How does a protein grip the side of a β-sheet, where greasy side chains lie among charged ones and exposed backbone groups need hydrogen-bond partners? That is the problem this site on the sulfurtransferase TusA from Variovorax poses for a nanobody. All structures and binding outcomes here are computed, and none is measured.

Target sequence: MSDPHAAFLPARPAPTADGVDDSHGPALRIDTRGMHCPQPMLRLRKAIARSAPGRLLVLAVDDPVAFESLADALPALPVQLLGSQRDGACRIYTLLRR

Starting nanobody: QVQLVESGGGLVQAGGSLRLSCAASGFTFSINYRGWYRQAPGKQRELVAAITRRSTTFYADFVEGRFTISRGNAKNTVYLQMNSLSVEDTAVYYCATVRLIGSWHVQMYWGQGTQVTVSS

Predicted starting complex, target first:
């Protein structure tokens, strides 16, 4: 059972294969913590370009300047925001590749 | 605890129609996403259609207007109406949802799948 008080942004998992198709399997994780504008947007665009429609993307950002640029850019990207969460200075965006 | 159950698959002639259903039960969190995916033998699982909590819909390019996704609020059920089926639509069709609690390990839930077979 999940611990609701556990950290929401653990260390990046090592690639562990269980035979699941990565194009439509677990969410693609885009960790930009410690990066500054424009790096979070560039990393997101690269991940979008290599993702098939229906892939879930999880983006972590802790640069406040990037928060505004993401808010402005997301509606024009081929993604749908499914939700977001704050964890201190970090925001975690869950996105569906369209 | 979340259970997704697909139904409505079967054998149909090319040009025919099927309606798939995905019933969700046992969930203790808000469902923000329901998707239909398919997997043919030797191919990767691919998105067919999806619908969000706010009823925004998405379709893969290959659908070409032939399928319609919809949601029945009272039953927590999502439907895929498939018209003008061709042999290329033969696949196992899966319903999926996602748990959005803000976790870095976002959890995706899959049904068991329902076979759709289109005969020429």
């Amino acid at each position: 059972m999940s611990d609701p008080h556990a950290a929401f942004l653990p260390a990046r998992p090592a690639p562990t294969a269980d035979g699941v198709d990565d194009s439509h399997g677990p969410a693609l994780r885009i960790d930009t913590r410690g990066m500054h504008c424009p790096q979070p947007m560039l990393r997101l665009r690269k991940a979008i370009a290599r993702s098939a429609p229906g892939r879930l993307l999880v983006l972590a950002v802790d640069d406040p300047v990037a928060f505004e640029s993401l808010a402005d850019a997301l509606p024009a990207l081929p993604v749908q925001l499914l939700g977001s969460q704050r964890d201190g200075a970090c925001r975690i965006y869950t996105l569906l590749r369209r | 605890q979340v259970q997704l159950v697909e139904s409505g698959g079967g054998l149909v002639q090319a040009g025919g129609s099927l309606r798939l259903s995905c019933a969700a039960s046992g969930f203790t969190f808000s469902i923000n996403y329901r998707g239909w995916y398919r997997q043919a033998p030797g191919k990767q699982r691919e998105l067919v259609a999806a619908i969000t909590r706010r009823s925004t819909t998405f379709y893969a390019d290959f659908v070409e207007g032939r399928f319609t996704i919809s949601r029945g609020n009272a039953k927590n059920t999502v439907y895929l109406q498939m018209n003008s089926l061709s042999v290329e639509d033969t696949a196992v069709y899966y319903c999926a949802t996602v748990r959005l609690i803000g976790s870095w390990h976002v959890q995706m839930y899959w049904g068991q799948g329902t076979q759709v077979t289109v005969s020429s």

Residues are numbered sequentially along each chain, not by an antibody scheme. Every change is made in the binder, and each mutant is built on and compared with the best design so far.

## Mutant 1: W104F

W104 in CDR3 touches target L9, R29, I30, D31, V58 and A60, with a backbone hydrogen bond to R29. Is the W104F mutant a stronger binder than the starting design?

Prediction: No, weaker. No reliable binding pose emerges. The smaller ring may cover this broad patch less well.

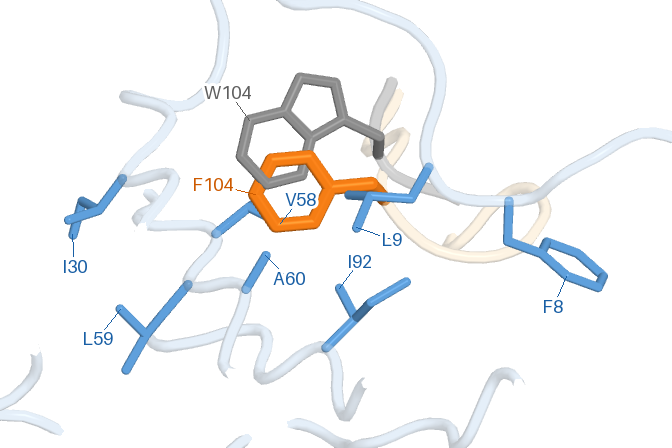
W104F is overlaid on the earlier pose, with the old side chain gray, the new one orange and target residues, including L9, V58 and A60, blue. In every panel, a dashed line is a polar contact in that particular model; a bond that most other predictions lack is treated as absent in the text.

## Mutant 2: Y33M

Y33 in CDR1 rests against target L82 and L96. Does Y33M improve binding?

Prediction: Yes, binding improves, and Y33M is carried forward. Flexible, nonpolar methionine touches the same leucines and may fit them more easily. The binder shifts: its N32 hydrogen-bonds to the backbone of target L82, L100 reaches target G83, and W104 reaches target R33.

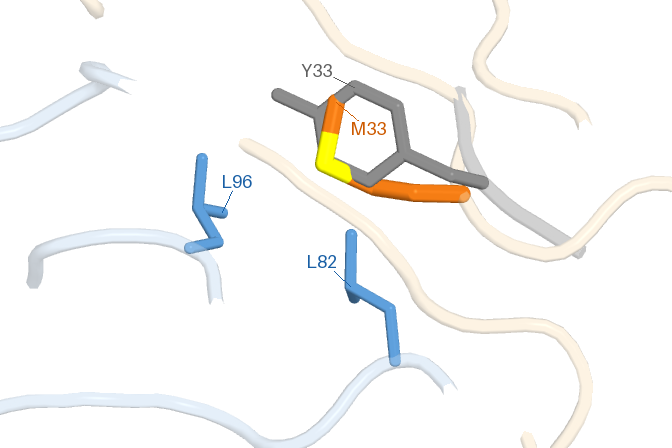
Y33M is shown in the new pose beside target L82 and L96.

## Mutant 3: T52Y

T52 in CDR2 only grazes target Q80 and L82. How does T52Y affect recognition of the target?

Prediction: Recognition suffers greatly. The binder finds no convincing position, perhaps because an aromatic ring needs more room than this spot offers.

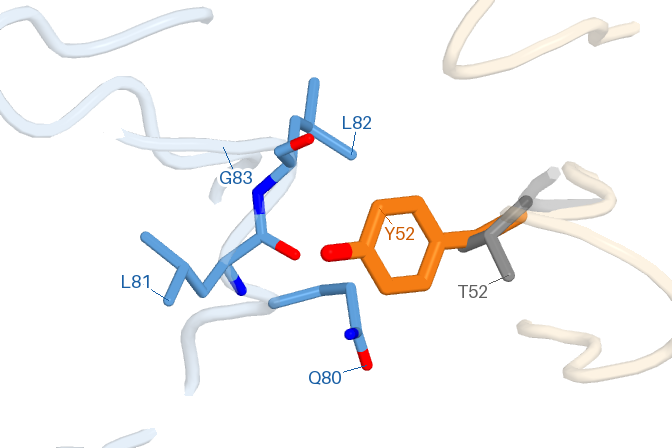
T52Y is overlaid on the earlier pose near target Q80 and L82.

## Mutant 4: F58Y

F58 in CDR2 lies against target Q80 and R98. Does F58Y hurt binding?

Prediction: Yes, it hurts badly, and the pose becomes uncertain. Tyrosine adds only a hydroxyl, which may be costly to bury without a hydrogen-bond partner.

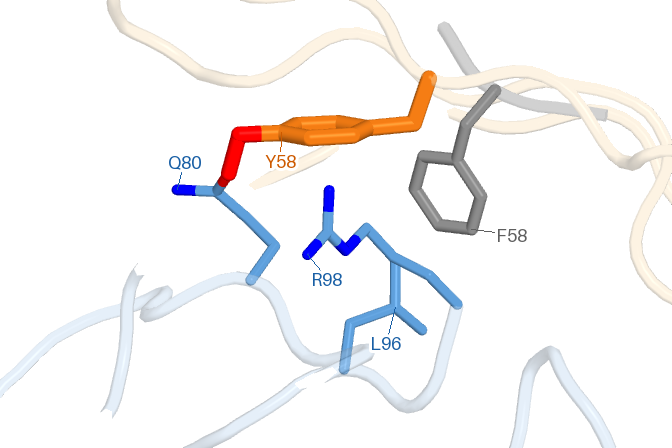
F58Y appears with target Q80, L96 and R98.

## Mutant 5: M33W and Y109N

M33 touches target L82 and L96, while Y109 in CDR3 makes no lasting contact. Do M33W and Y109N together make a stronger binder?

Prediction: No, a far weaker one, with no dependable pose. Tryptophan might crowd the leucines, but the effects of the two changes cannot be separated.

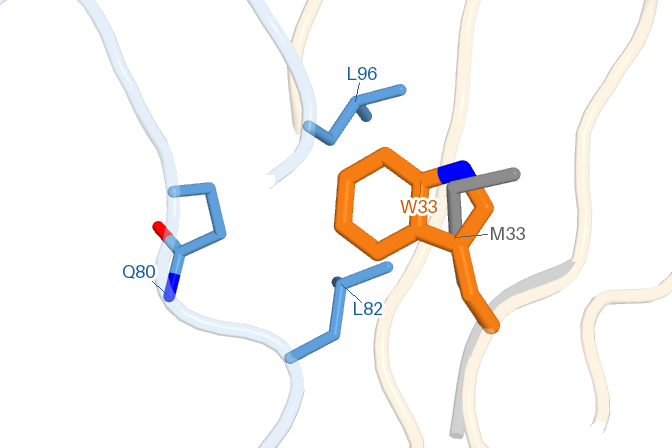
M33W is overlaid on the earlier pose near target Q80, L82 and L96.

## Mutant 6: L100Y

L100 in CDR3 sits against target G83 and T94. Compared with the best design so far, does L100Y improve binding?

Prediction: No, binding declines sharply. The binder cannot be placed with confidence. A rigid ring may fit poorly so close to the target's backbone.

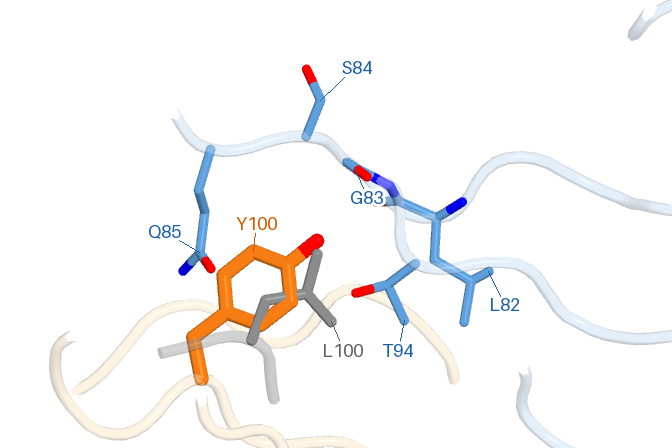
L100Y is overlaid on the earlier pose near target G83, Q85 and T94.

## Mutant 7: W104F

With M33 in place, W104 touches target R29, I30, D31, R33, V58, A60 and I92. What does W104F do to recognition in this setting?

Prediction: Recognition suffers. In a shifted pose, phenylalanine keeps the backbone hydrogen bond to target R29 but loses touch with I30 and R33. This suggests that the reach of the larger ring matters.

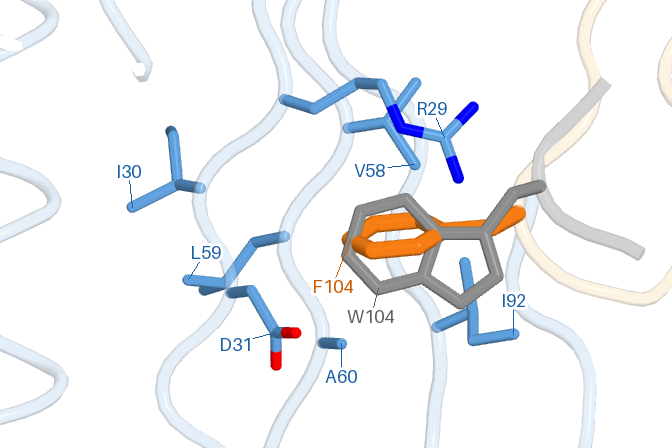
W104F appears with target R29, I30, D31, V58, A60 and I92.

## Mutant 8: Y109P

Y109, at the end of CDR3, has no consistent contact with the target. Does Y109P hurt binding?

Prediction: No, it helps, and Y109P is kept. Proline makes no consistent contact either, but the pose shifts and binder V98 now meets target L82. Proline restricts the backbone, so it may act by shaping the loop.

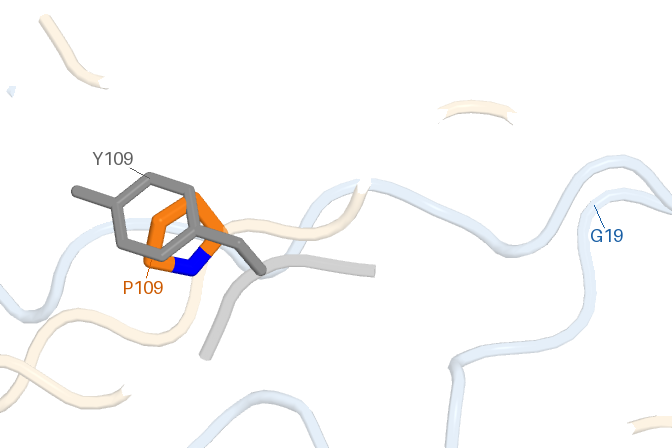
Y109P is shown with target G19.

## Mutant 9: L100R

L100 still rests on target G83 and T94. Is the L100R mutant a stronger binder than the best design so far?

Prediction: No, far weaker. No clear pose is found. In this setting, the long, charged side chain may lose leucine's packing without finding a polar partner.

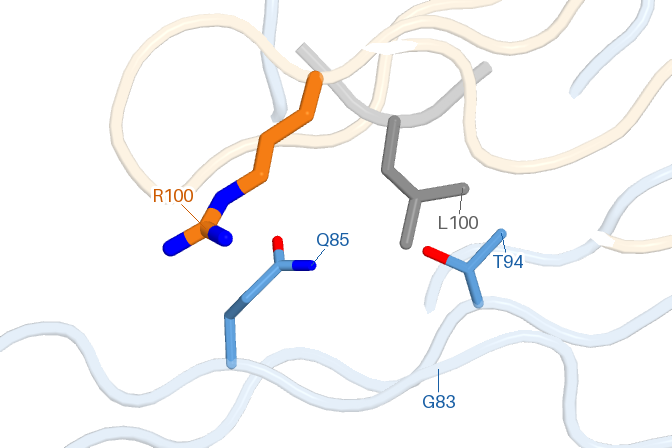
L100R appears with target G83, Q85 and T94.

## Mutant 10: Q107R and M108L

In CDR3, Q107 has no regular target partner, while M108 touches target L56. Do Q107R and M108L improve binding?

Prediction: No, binding declines steeply, and the pose is unresolved. The added charge, the altered packing or both could be responsible.

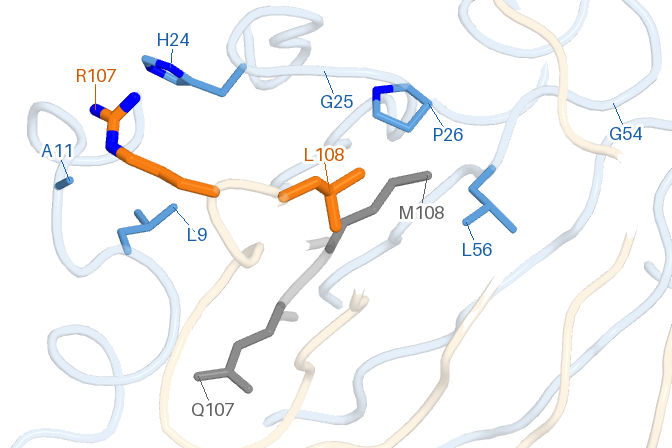
Q107R and M108L are shown with target H24, G25, G54 and L56.

## Mutant 11: T52V and Q107R

T52 now leans on target Q80, and Q107 still lacks a steady contact. How do T52V and Q107R affect recognition?

Prediction: Recognition suffers severely, with no trustworthy pose. Q107R is shared with the previous mutant, but that alone does not establish it as the cause.

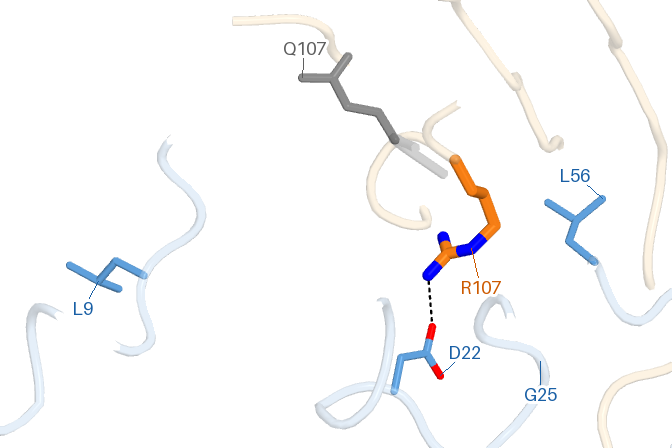
Q107R appears with target L9, D22, G25 and L56.

## Mutant 12: M108L

M108 lies against target L56. Does M108L on its own hurt binding?

Prediction: Yes, it hurts greatly, even without Q107R, and leaves the binder's position in doubt. Both side chains are nonpolar, so the likely issue is shape: leucine is shorter and branched.

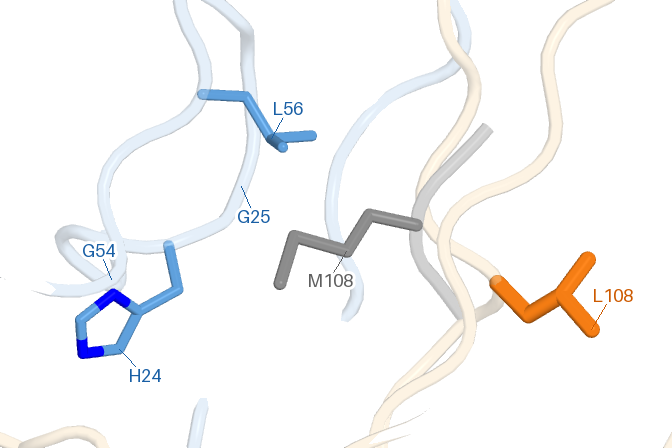
M108L is overlaid on the earlier pose near target G54 and L56.

## Mutant 13: S103P

S103 in CDR3 touches target D87. Is the S103P mutant a stronger binder?

Prediction: No, about equivalent, so serine stays. Proline keeps that contact. As the pose shifts, binder W104 trades its backbone hydrogen bond to target R29 for a hydrogen bond to D87, and the two may roughly cancel.

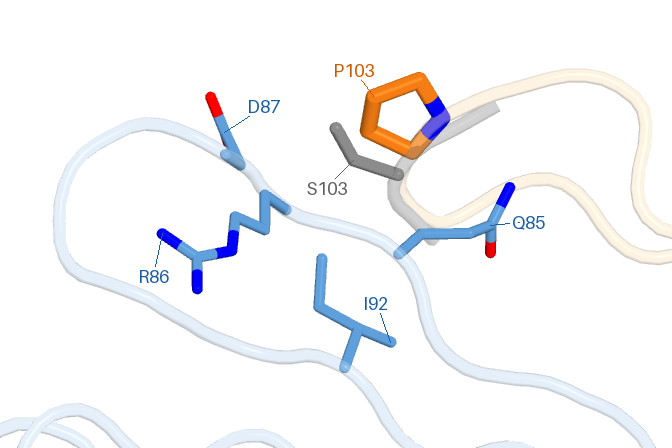
S103P is shown in the new pose near target Q85, D87 and I92.

## Mutant 14: V106W

V106 in CDR3 just brushes target L56, V58 and T94. Does V106W improve binding?

Prediction: No, binding declines sharply. Tryptophan packs against target P26, A27, L56 and V58, but the binder moves and its W104 loses the backbone hydrogen bond to target R29. The added bulk seems to displace the loop.

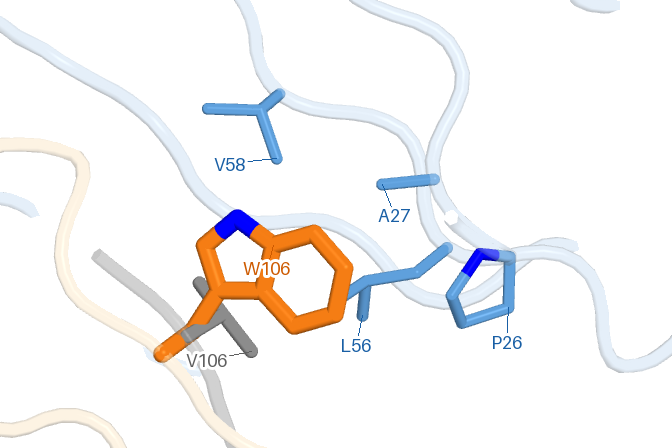
V106W is shown in the new pose with target P26, A27, L56 and V58.

## Mutant 15: H105F

H105 in CDR3 contacts target A6. What is the effect of H105F on recognition?

Prediction: Recognition suffers greatly, and no reliable pose remains. Histidine's polar nitrogens may matter, but its contact with alanine does not explain so large a loss.

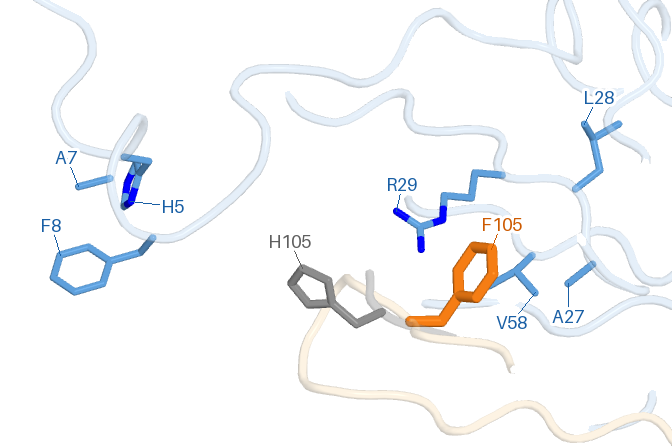
H105F appears with target H5, A7, F8 and R29.

## Mutant 16: N32S

N32 in CDR1 hydrogen-bonds to the backbone of target L82. Does N32S hurt binding?

Prediction: No, binding is essentially unchanged, and asparagine stays. The pose shifts and the shorter serine only skims target L82. The lost bond apparently adds little, perhaps because water can replace it.

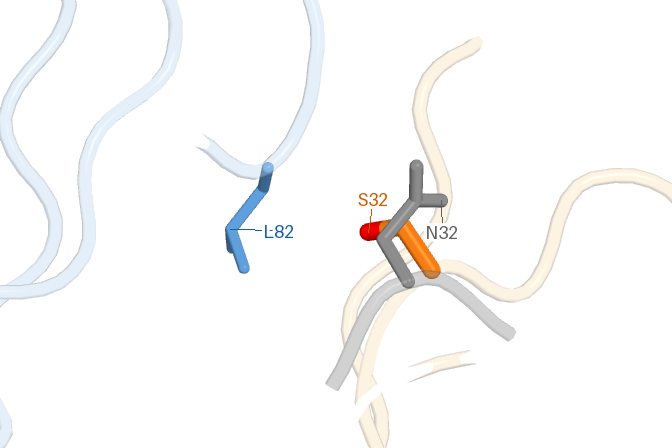
N32S is shown beside target L82.

## Mutant 17: L100R and W104F

L100 touches target G83 and T94, while W104 bonds to target R29 and also covers D31, R33, V58 and A60. Do L100R and W104F make a stronger binder?

Prediction: No, a far weaker one, without a convincing pose. Each change is unfavorable alone, and neither appears to compensate for the other.

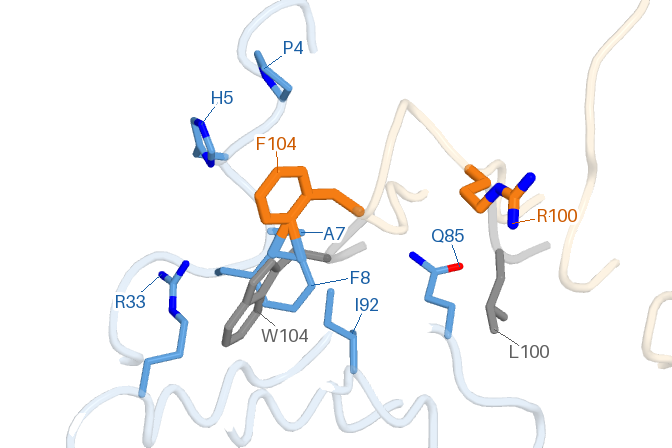
L100R and W104F appear with target F8, R33, Q85 and I92.

## Mutant 18: T52V and L100R

T52 touches target Q80, and L100 touches target G83 and T94. Do T52V and L100R together improve binding?

Prediction: Yes, binding improves, and both are kept. V52 packs against target Q80 and L82, while R100 lies along target Q85 and hydrogen-bonds to T94. In the shifted pose, binder I31 meets target L82 and T94, and binder R53 bonds to the backbone of target L81. Binder N32 loses its hydrogen bond, and M33 leaves target L96. Since L100R alone fares badly in the same design, valine may favor a pose that accommodates arginine.

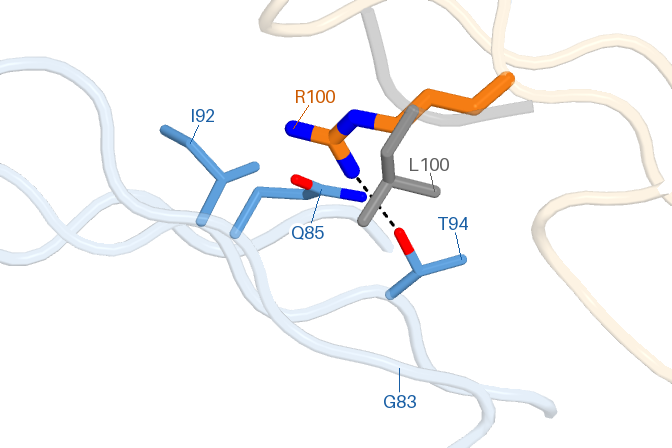
L100R is shown with target G83, Q85, I92 and T94.

## Mutant 19: W104D

W104 now rests on target R29, R33 and A60. How does W104D affect recognition?

Prediction: Recognition suffers severely, and the pose becomes uncertain. Aspartate could in principle pair with the arginines, but it probably cannot replace the broad surface of tryptophan.

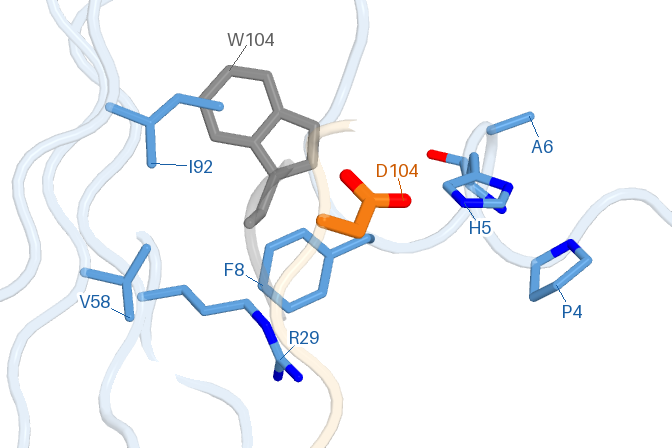
W104D appears with target F8, R29, V58 and I92.

## Which design is best overall?

Mutant 18, carrying Y33M, T52V, L100R and Y109P, is predicted to bind far better than the starting design, with a confidently modelled interface.

Final sequence: QVQLVESGGGLVQAGGSLRLSCAASGFTFSINMRGWYRQAPGKQRELVAAIVRRSTTFYADFVEGRFTISRGNAKNTVYLQMNSLSVEDTAVYYCATVRRIGSWHVQMPWGQGTQVTVSS

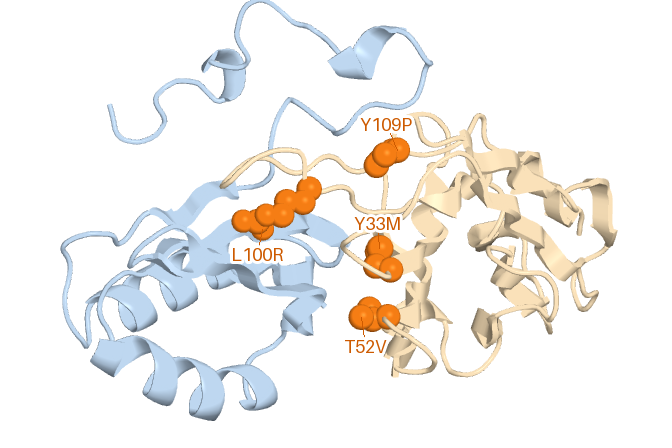
The final complex shows the target in pale blue, the binder in pale orange and the changed side chains as orange spheres.

## What does this target want from a binder?

The predictions favor nonpolar side chains of modest size around target L82, supplied by binder I31, M33, V52 and V98. Elsewhere in the binder, they favor tryptophan at 104 for its breadth, phenylalanine over tyrosine at 58, and unbranched methionine at 108 against target L56. Proline suits 109 and touches target V20 in the final complex.

Polar contacts depend on context. Arginine at 100, bonding to target T94, is favored only alongside V52, a change never tested alone. Framework Y37, R45 and L47 contact target loops, though no mutant tests their importance.

The predictions argue against large rings at 52, 100 and 106, smaller residues at 104, phenylalanine at 105 and leucine at 108. On this surface, a fit that suits neighboring residues appears to count for more than added bulk.